Scientist: What surface of the target does this binder cover?

Colleague: A mostly helical patch, with neighbouring loops, on a bacterial xylose isomerase-like TIM barrel domain-containing protein. It mixes nonpolar and charged side chains. The structures here are computed models, and every verdict on binding is a prediction drawn from them, with nothing measured.

Scientist: Here is the target sequence: MKGIRAELSPERESWGGTPAEAGPKLQFPTVARERIAIASYPFREFIAGRGQLPGAPQDKAGGTSGTAPARQASKGKMELKEFAAHVSAKFKIKKIEPWSEHFRSLDKAYLEEVRAAVAQAGGAIVNIAVDGEHSPYAADGAERERAIAFSKLWIDVATVIGSPSVRTNIAAAKDSKPDLERTAESLKRVAEYGAAKNVVVNLENDNPVSEDPFFLVKVIEKVDSQWLHALPDFGNSVAAHEDEYAYKGIEEMFGRAYNISHVKETEVGEKGKTAHVDLAKTFGIAKQHGYKGYFSMEWDSPGDPYQGTAGLIEKTLKNLS

And the starting design, a 63-residue minibinder: MLTNEQKIRKLLAKWYPGATVEVRPARDGDDLIDEYIVGGEDKEFSDTAAELLPLAERYLALR

Here is the predicted structure of the unmutated complex.
Amino acid sequence: MKGIRAELSPERESWGGTPAEAGPKLQFPTVARERIAIASYPFREFIAGRGQLPGAPQDKAGGTSGTAPARQASKGKMELKEFAAHVSAKFKIKKIEPWSEHFRSLDKAYLEEVRAAVAQAGGAIVNIAVDGEHSPYAADGAERERAIAFSKLWIDVATVIGSPSVRTNIAAAKDSKPDLERTAESLKRVAEYGAAKNVVVNLENDNPVSEDPFFLVKVIEKVDSQWLHALPDFGNSVAAHEDEYAYKGIEEMFGRAYNISHVKETEVGEKGKTAHVDLAKTFGIAKQHGYKGYFSMEWDSPGDPYQGTAGLIEKTLKNLS
Amino acid sequence: MLTNEQKIRKLLAKWYPGATVEVRPARDGDDLIDEYIVGGEDKEFSDTAAELLPLAERYLALR
């Protein structure tokens, strides 16, 4: 395959002071409770999962944990369209962050139904947490093109459903170790598409490639776009690295964060150990960097996610006061 | 009802406007291994129908 020059479009006239510098104009609330969102991921056992879309690749995010993923439909009966009303009733929080696995369809009519139900509940979608497919750094250029197309697809989903942003993690390639140049080239094209659609693209420190926050920051800096930002997850790097490295990495991530972060106080590590997040430290880092975006409750521990999320909300409010 | 080739060509027209698309049929008639060669003046890549079709179907679901 000879796709060597795909990124050398002669149609670009100027990159200084035009669309790439006209950044997103999201408005963020200043009242602490209004800055909290609820992720659907912690409630995955109660929400009807999408199952496998026809022909979907099996290398979903998290599949790089060394375990071949077995996909099973959730036994829960709650539909995504019910989630905003549900968490509003349960937690008095109206903002949500859907996980891509909770979309039972990508049909336009389905997405419009979800959007309408969220609005009827008085809520809003603040981000879609999308598990990456295909590696943006694969040596195989066709795989990189599929990664880019997949990301553009979810940006289109965001425009239909009314999300200001999407998040991805970086899927590992089987034919290459992580590569800064190829990753940045791919994500620059994704960010340009996001800019054209008024959708922010976020990179989360999640999965083995992305759990190195310093790699992510280098990618974000090399792309140099106001439409590509970090999504700091409070626990993933703590579970993957020594504390000093992890919190320095979280600090680097908050230096590039815009509209969304993931709050958790514990994370189960590779060997089943529970990593404990120093919430005062992570919220302190967010304050030091002037972070004004949302805090999405992504509780991820054994036990009852309703109790876990309620406790996490209380601790978040305490740290934001 | 759209054929697999029609679905794939719609996807490619969306993501690569103005690019040429040539189909190289598989020797054994299995259209899932047909190769789609996507090119412009300075770039070329190819992929099989099996790899492109899932993305094409997801794209068309949004129309």

In the first round, would L11F be a step backward for this binder?

Colleague: No, a predicted step forward. Leu11, in the binder's first helix, has no steady contact with the target, whereas Phe11 rests against target Ala149. The larger ring probably reaches a surface that leucine cannot. Nearby, binder Leu55 and Tyr59 take over from Arg58 and Leu62 against target Leu153. The edit is kept.

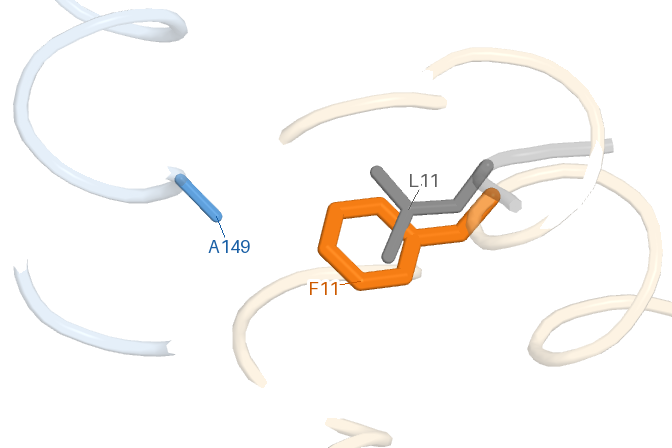
L11F beside target Ala149, with the old side chain gray, the new one orange and the target's residues blue. Only one of the repeated predictions is pictured each time, with dashes for its possible hydrogen bonds; the description keeps to bonds found in a majority of the models.

Scientist: Is the R63E variant worse at binding than the best design so far?

Colleague: No, it's predicted to be better. Arginine and glutamate alike only graze target Lys108 from the binder's tail, and binder Trp15 and Tyr59 lose contact with target Leu153, so the contacts don't explain the gain. A negative charge may be more welcome near that lysine. Glu63 carries forward.

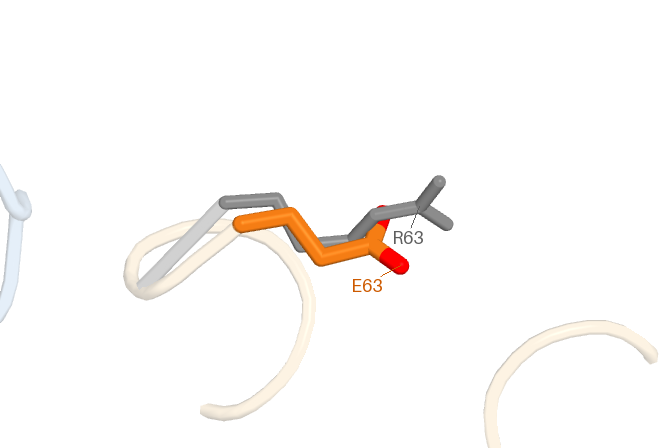
R63E on the binder, with no target residue close enough to be drawn.

Scientist: Would R58M help or hurt the interaction with the target?

Colleague: Help, according to the prediction. Arg58, in the binder's second helix, forms a salt bridge with target Glu133 and a hydrogen bond to the backbone of target Pro54, but sits near the target's positive Arg50. Met58 gives up those polar links and nestles among target Pro54, Leu106, Phe150, Leu153 and Trp154. A flexible, uncharged side chain seems to suit this greasy pocket. Binder Trp15 also regains target Leu153, and the edit stays.

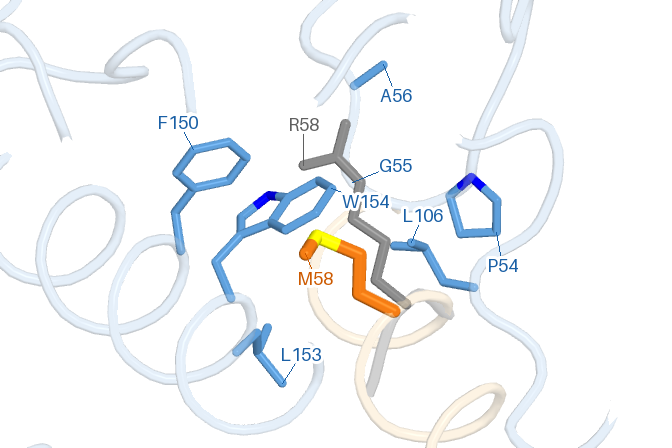
R58M among target Pro54, Leu106, Phe150, Leu153 and Trp154.

Scientist: Is the D47E+E57W variant a stronger or weaker binder than the best design so far?

Colleague: Far weaker, by prediction. Asp47, on the binder's third strand, lies against target Ala142 and pairs with target Arg146, while Glu57 in the second helix touches target Pro54. The variant can't be placed reliably on the target, so there are no new contacts to interpret, and either edit could be responsible. Both are dropped.

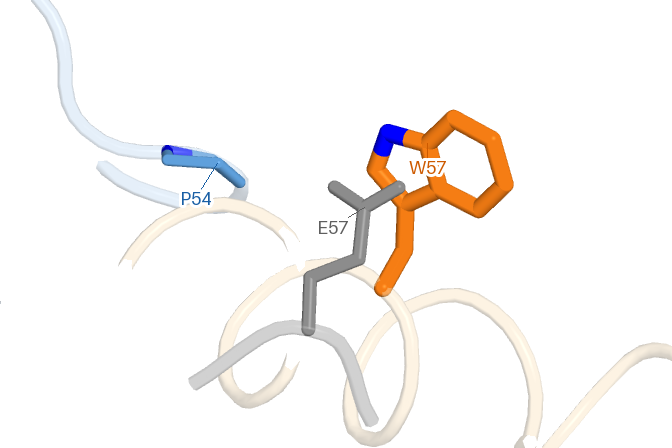
E57W beside target Pro54.

Scientist: Does F45L raise binding?

Colleague: It doesn't; predicted binding is flat. Leucine on the binder's third strand covers target Ala142 and Glu145, as phenylalanine does, which suggests the ring is dispensable. The binder shifts, with its Trp15 trading target Tyr193 for Ala149 and its Glu57 leaving target Pro54. Phe45 stays.

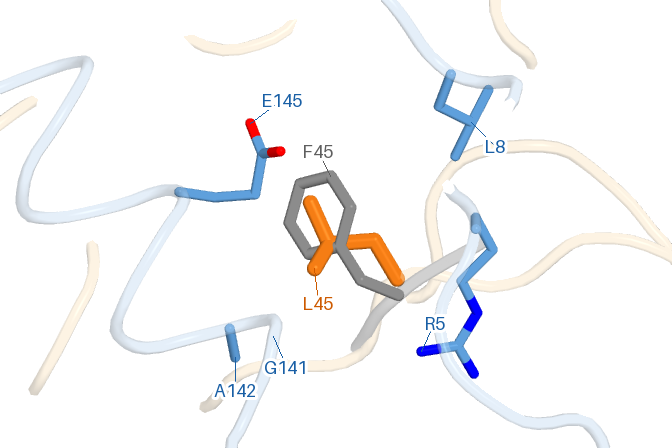
F45L near target Gly141, Ala142 and Glu145, with the old binder laid onto the new pose.

Scientist: What would P54Y+L55E do to target engagement?

Colleague: Much weaker engagement is expected. In the binder's second helix, Pro54 touches target Gly55, and Leu55 lies against target Arg146, Phe150 and Leu153. With both changed, no dependable bound arrangement emerges. Burying a charge against those nonpolar residues is plausibly costly, but this round can't separate that from the tyrosine's effect. Neither edit is kept.

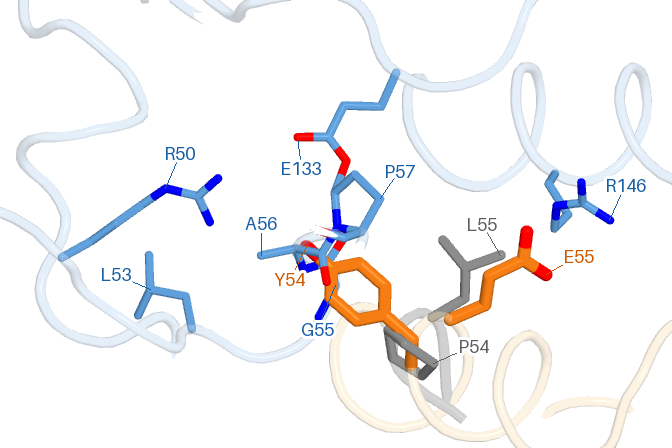
P54Y+L55E laid onto the earlier design's pose, near target Arg50, Gly55, Glu133 and Arg146.

Scientist: Would S46Y+L55V be a step backward?

Colleague: Yes, modelled binding worsens sharply. Ser46, on the binder's third strand, only brushes target Ala142, and the variant's position on the target is uncertain. Valine is shorter than leucine and less suited to a helix, so it may fit poorly against target Phe150 and Leu153, though the bulky tyrosine could also be at fault. The pair is set aside.

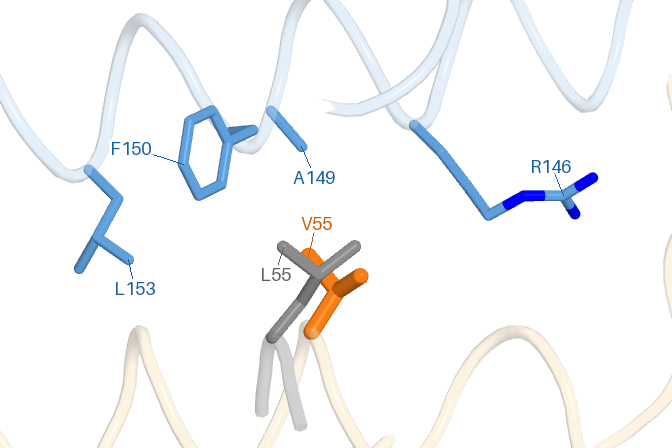
L55V with target Arg146, Ala149, Phe150 and Leu153.

Scientist: Is the F11V variant worse at binding than the best design so far?

Colleague: Yes, it's predicted to be worse. Valine loses the ring's steady contact with target Ala149. Binder Trp15 picks up that alanine but lets go of target Lys152, Leu153 and Tyr193. As with leucine, the side chain seems to lack the reach, so Phe11 remains.

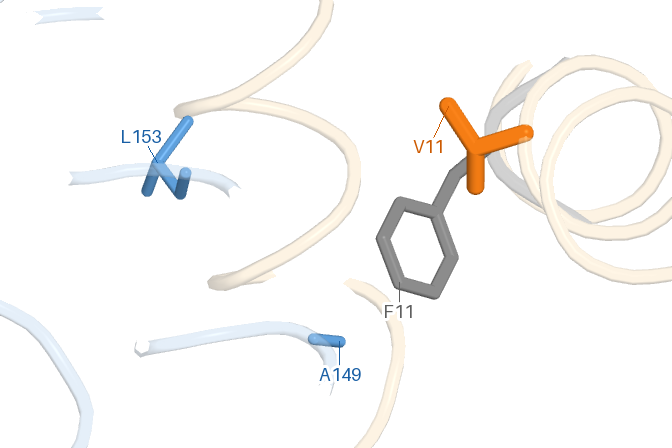
F11V near target Ala149 and Leu153.

Scientist: Would P54T help or hurt?

Colleague: Neither, really, in the prediction. The binder's Pro54 touches target Gly55, and threonine touches the neighbouring target Pro54 instead. Binder Leu55 gains target Ala149, while binder Glu57 loses target Pro54. It looks like an even exchange, and the proline is retained.

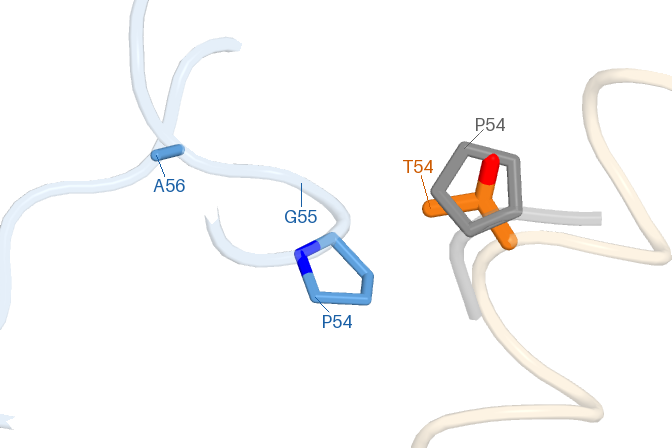
The binder's P54T beside target Pro54, Gly55 and Ala56.

Scientist: Is K43V+Y59Q a stronger or weaker binder than the best design so far?

Colleague: Stronger, as computed. Lys43, in a binder loop, sits near the target's like-charged Arg189, whereas valine is neutral and leans on target Glu145. In the second helix, Gln59 touches target Leu153 as tyrosine does in this comparison, although binder Leu62 loses that contact. Relief of charge repulsion is a reasonable guess, but neither edit is tested alone. Both carry forward.

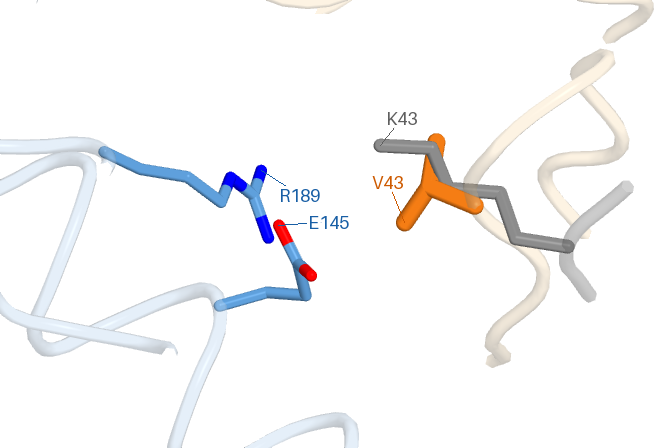
K43V with target Glu145 and Arg189.

Scientist: Tell me whether L62I raises binding.

Colleague: It doesn't; computed binding is about level. At the end of the binder's second helix, Leu62 touches target Val157, and isoleucine adds target Leu153 and Asp156. Touching more residues doesn't necessarily make a better interface. Leu62 stays.

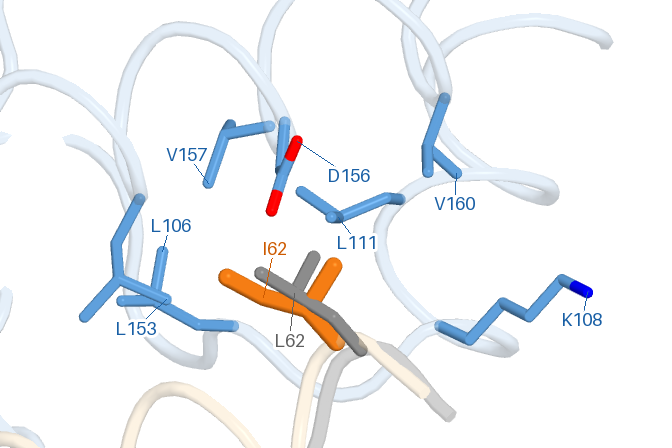
L62I near target Leu106, Leu153, Asp156 and Val157.

Scientist: What's the consequence of W15Q+M58Y for target engagement?

Colleague: Probably weaker engagement, the prediction says. Trp15, in the binder's first helix, spreads across target Lys152, Leu153 and Tyr193, while glutamine offers just a hydrogen bond to Lys152. Binder Tyr58 hydrogen-bonds to the backbone of target Pro54 but lacks methionine's contact with target Trp154. Binder Asp47 also stops packing against target Arg146. The new bonds may not repay the lost packing, though the blame can't be divided. Neither edit is adopted.

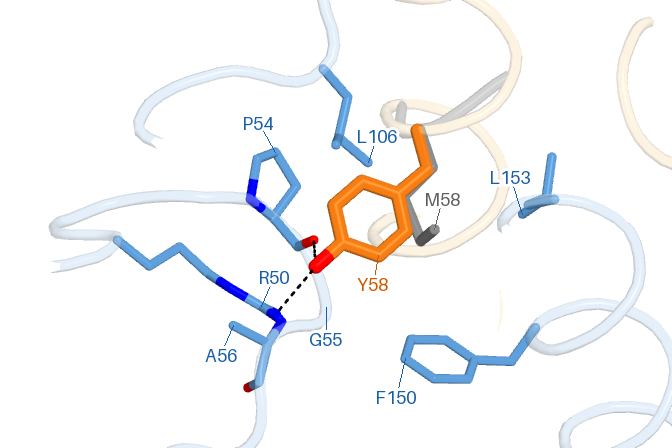
M58Y among target Pro54, Leu106, Phe150 and Leu153.

Scientist: Would F11Y be a step backward?

Colleague: No, the prediction is more like standing still. Tyrosine rests on target Ala149 just as phenylalanine does. Taken with leucine and valine, that suggests the aromatic ring matters and the hydroxyl adds little. The binder keeps Phe11.

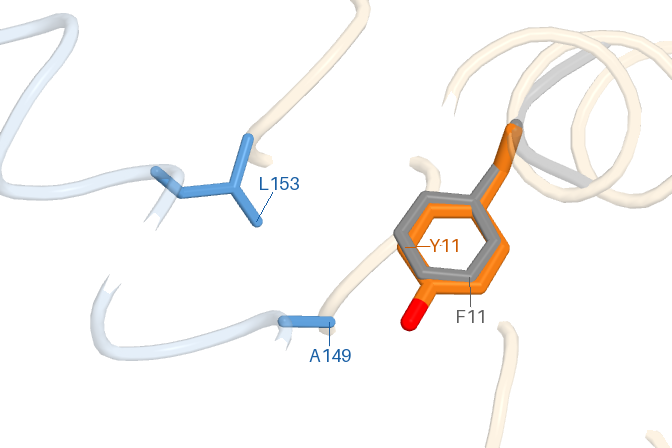
F11Y near target Ala149 and Leu153.

Scientist: Does L55M+M58Y bind worse than the best design so far?

Colleague: Yes, far worse in the model. Binder Met55 keeps target Phe150 and Leu153 but trades Arg146 for Ala149. Binder Tyr58 gains target Pro54 while losing Phe150 and Trp154, and binder Asp47 again loses its packing against target Arg146. Both new side chains are largely nonpolar, so shape probably matters too, though neither edit is isolated. Both are dropped.

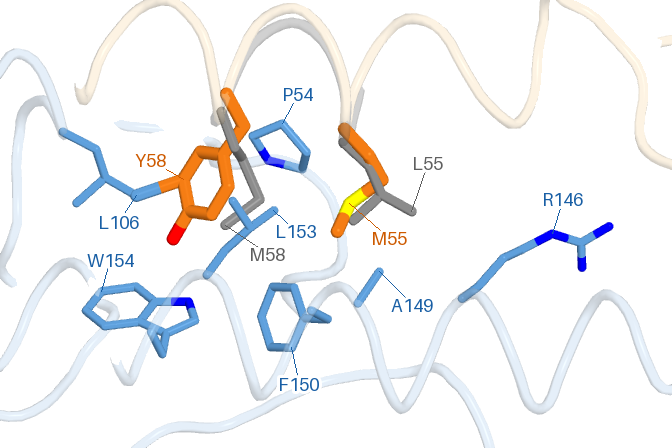
L55M+M58Y among target Leu106, Arg146, Phe150, Leu153 and Trp154.

Scientist: Would L55R help or hurt the interaction?

Colleague: It's predicted to hurt badly. Binder Leu55 sits against target Arg146, Phe150 and Leu153, and with arginine there the model finds no convincing way to dock. A positive charge is probably unwelcome both beside Arg146 and against the nonpolar pair. Here the loss traces to position 55 alone, and leucine stays.

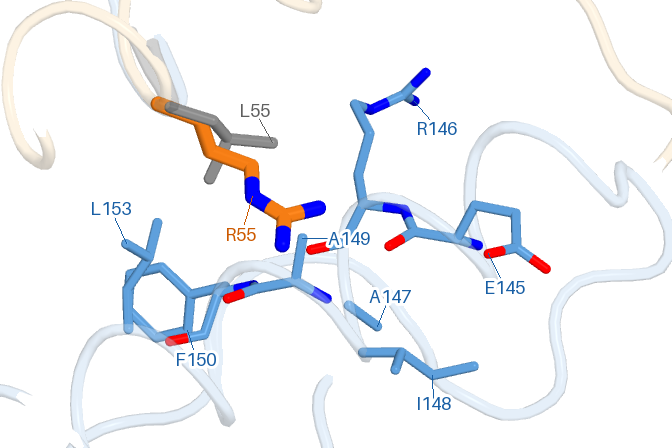
L55R laid onto the earlier design's pose, near target Arg146, Ala149, Phe150 and Leu153.

Scientist: Which design ranks best overall?

Colleague: The one carrying L11F+K43V+R58M+Y59Q+R63E. It is predicted to bind far better than the start, with a confidently modelled interface. Its sequence is: MLTNEQKIRKFLAKWYPGATVEVRPARDGDDLIDEYIVGGEDVEFSDTAAELLPLAEMQLALE

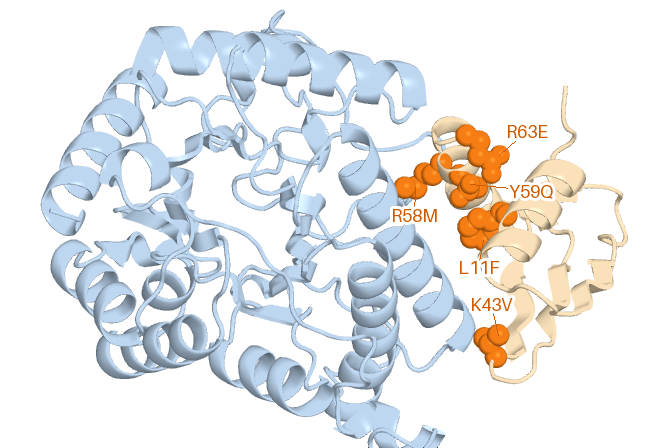
The whole final complex, with the target pale blue, the binder pale orange and the side chains that differ from the start as orange spheres.

Scientist: So what does this target want from a binder?

Colleague: The predictions favor a closely fitted nonpolar centre, with binder Leu55 and Met58 over target Phe150 and Leu153, and the methionine extending to Leu106 and Trp154. On the binder's first helix, they favor an aromatic ring at position 11 against target Ala149, with Trp15 spanning target Lys152, Leu153 and Tyr193.

Around that centre, binder Asp47 and Glu51 form modelled salt bridges with target Arg146, binder Lys14 pairs with target Asp156, and binder Tyr16 hydrogen-bonds to target Glu145, though no round isolates those links. Glutamate is preferred to arginine at binder position 63, and Val43 and Gln59 are favored as a pair. Binder positions 45, 54 and 62 tolerate the single edits tried, without gain.

The predictions argue against a small side chain at binder position 11 and against positive charges near the target's own. Above all, they favor keeping Leu55, since every variant that replaces it, alone or with another edit, fares far worse.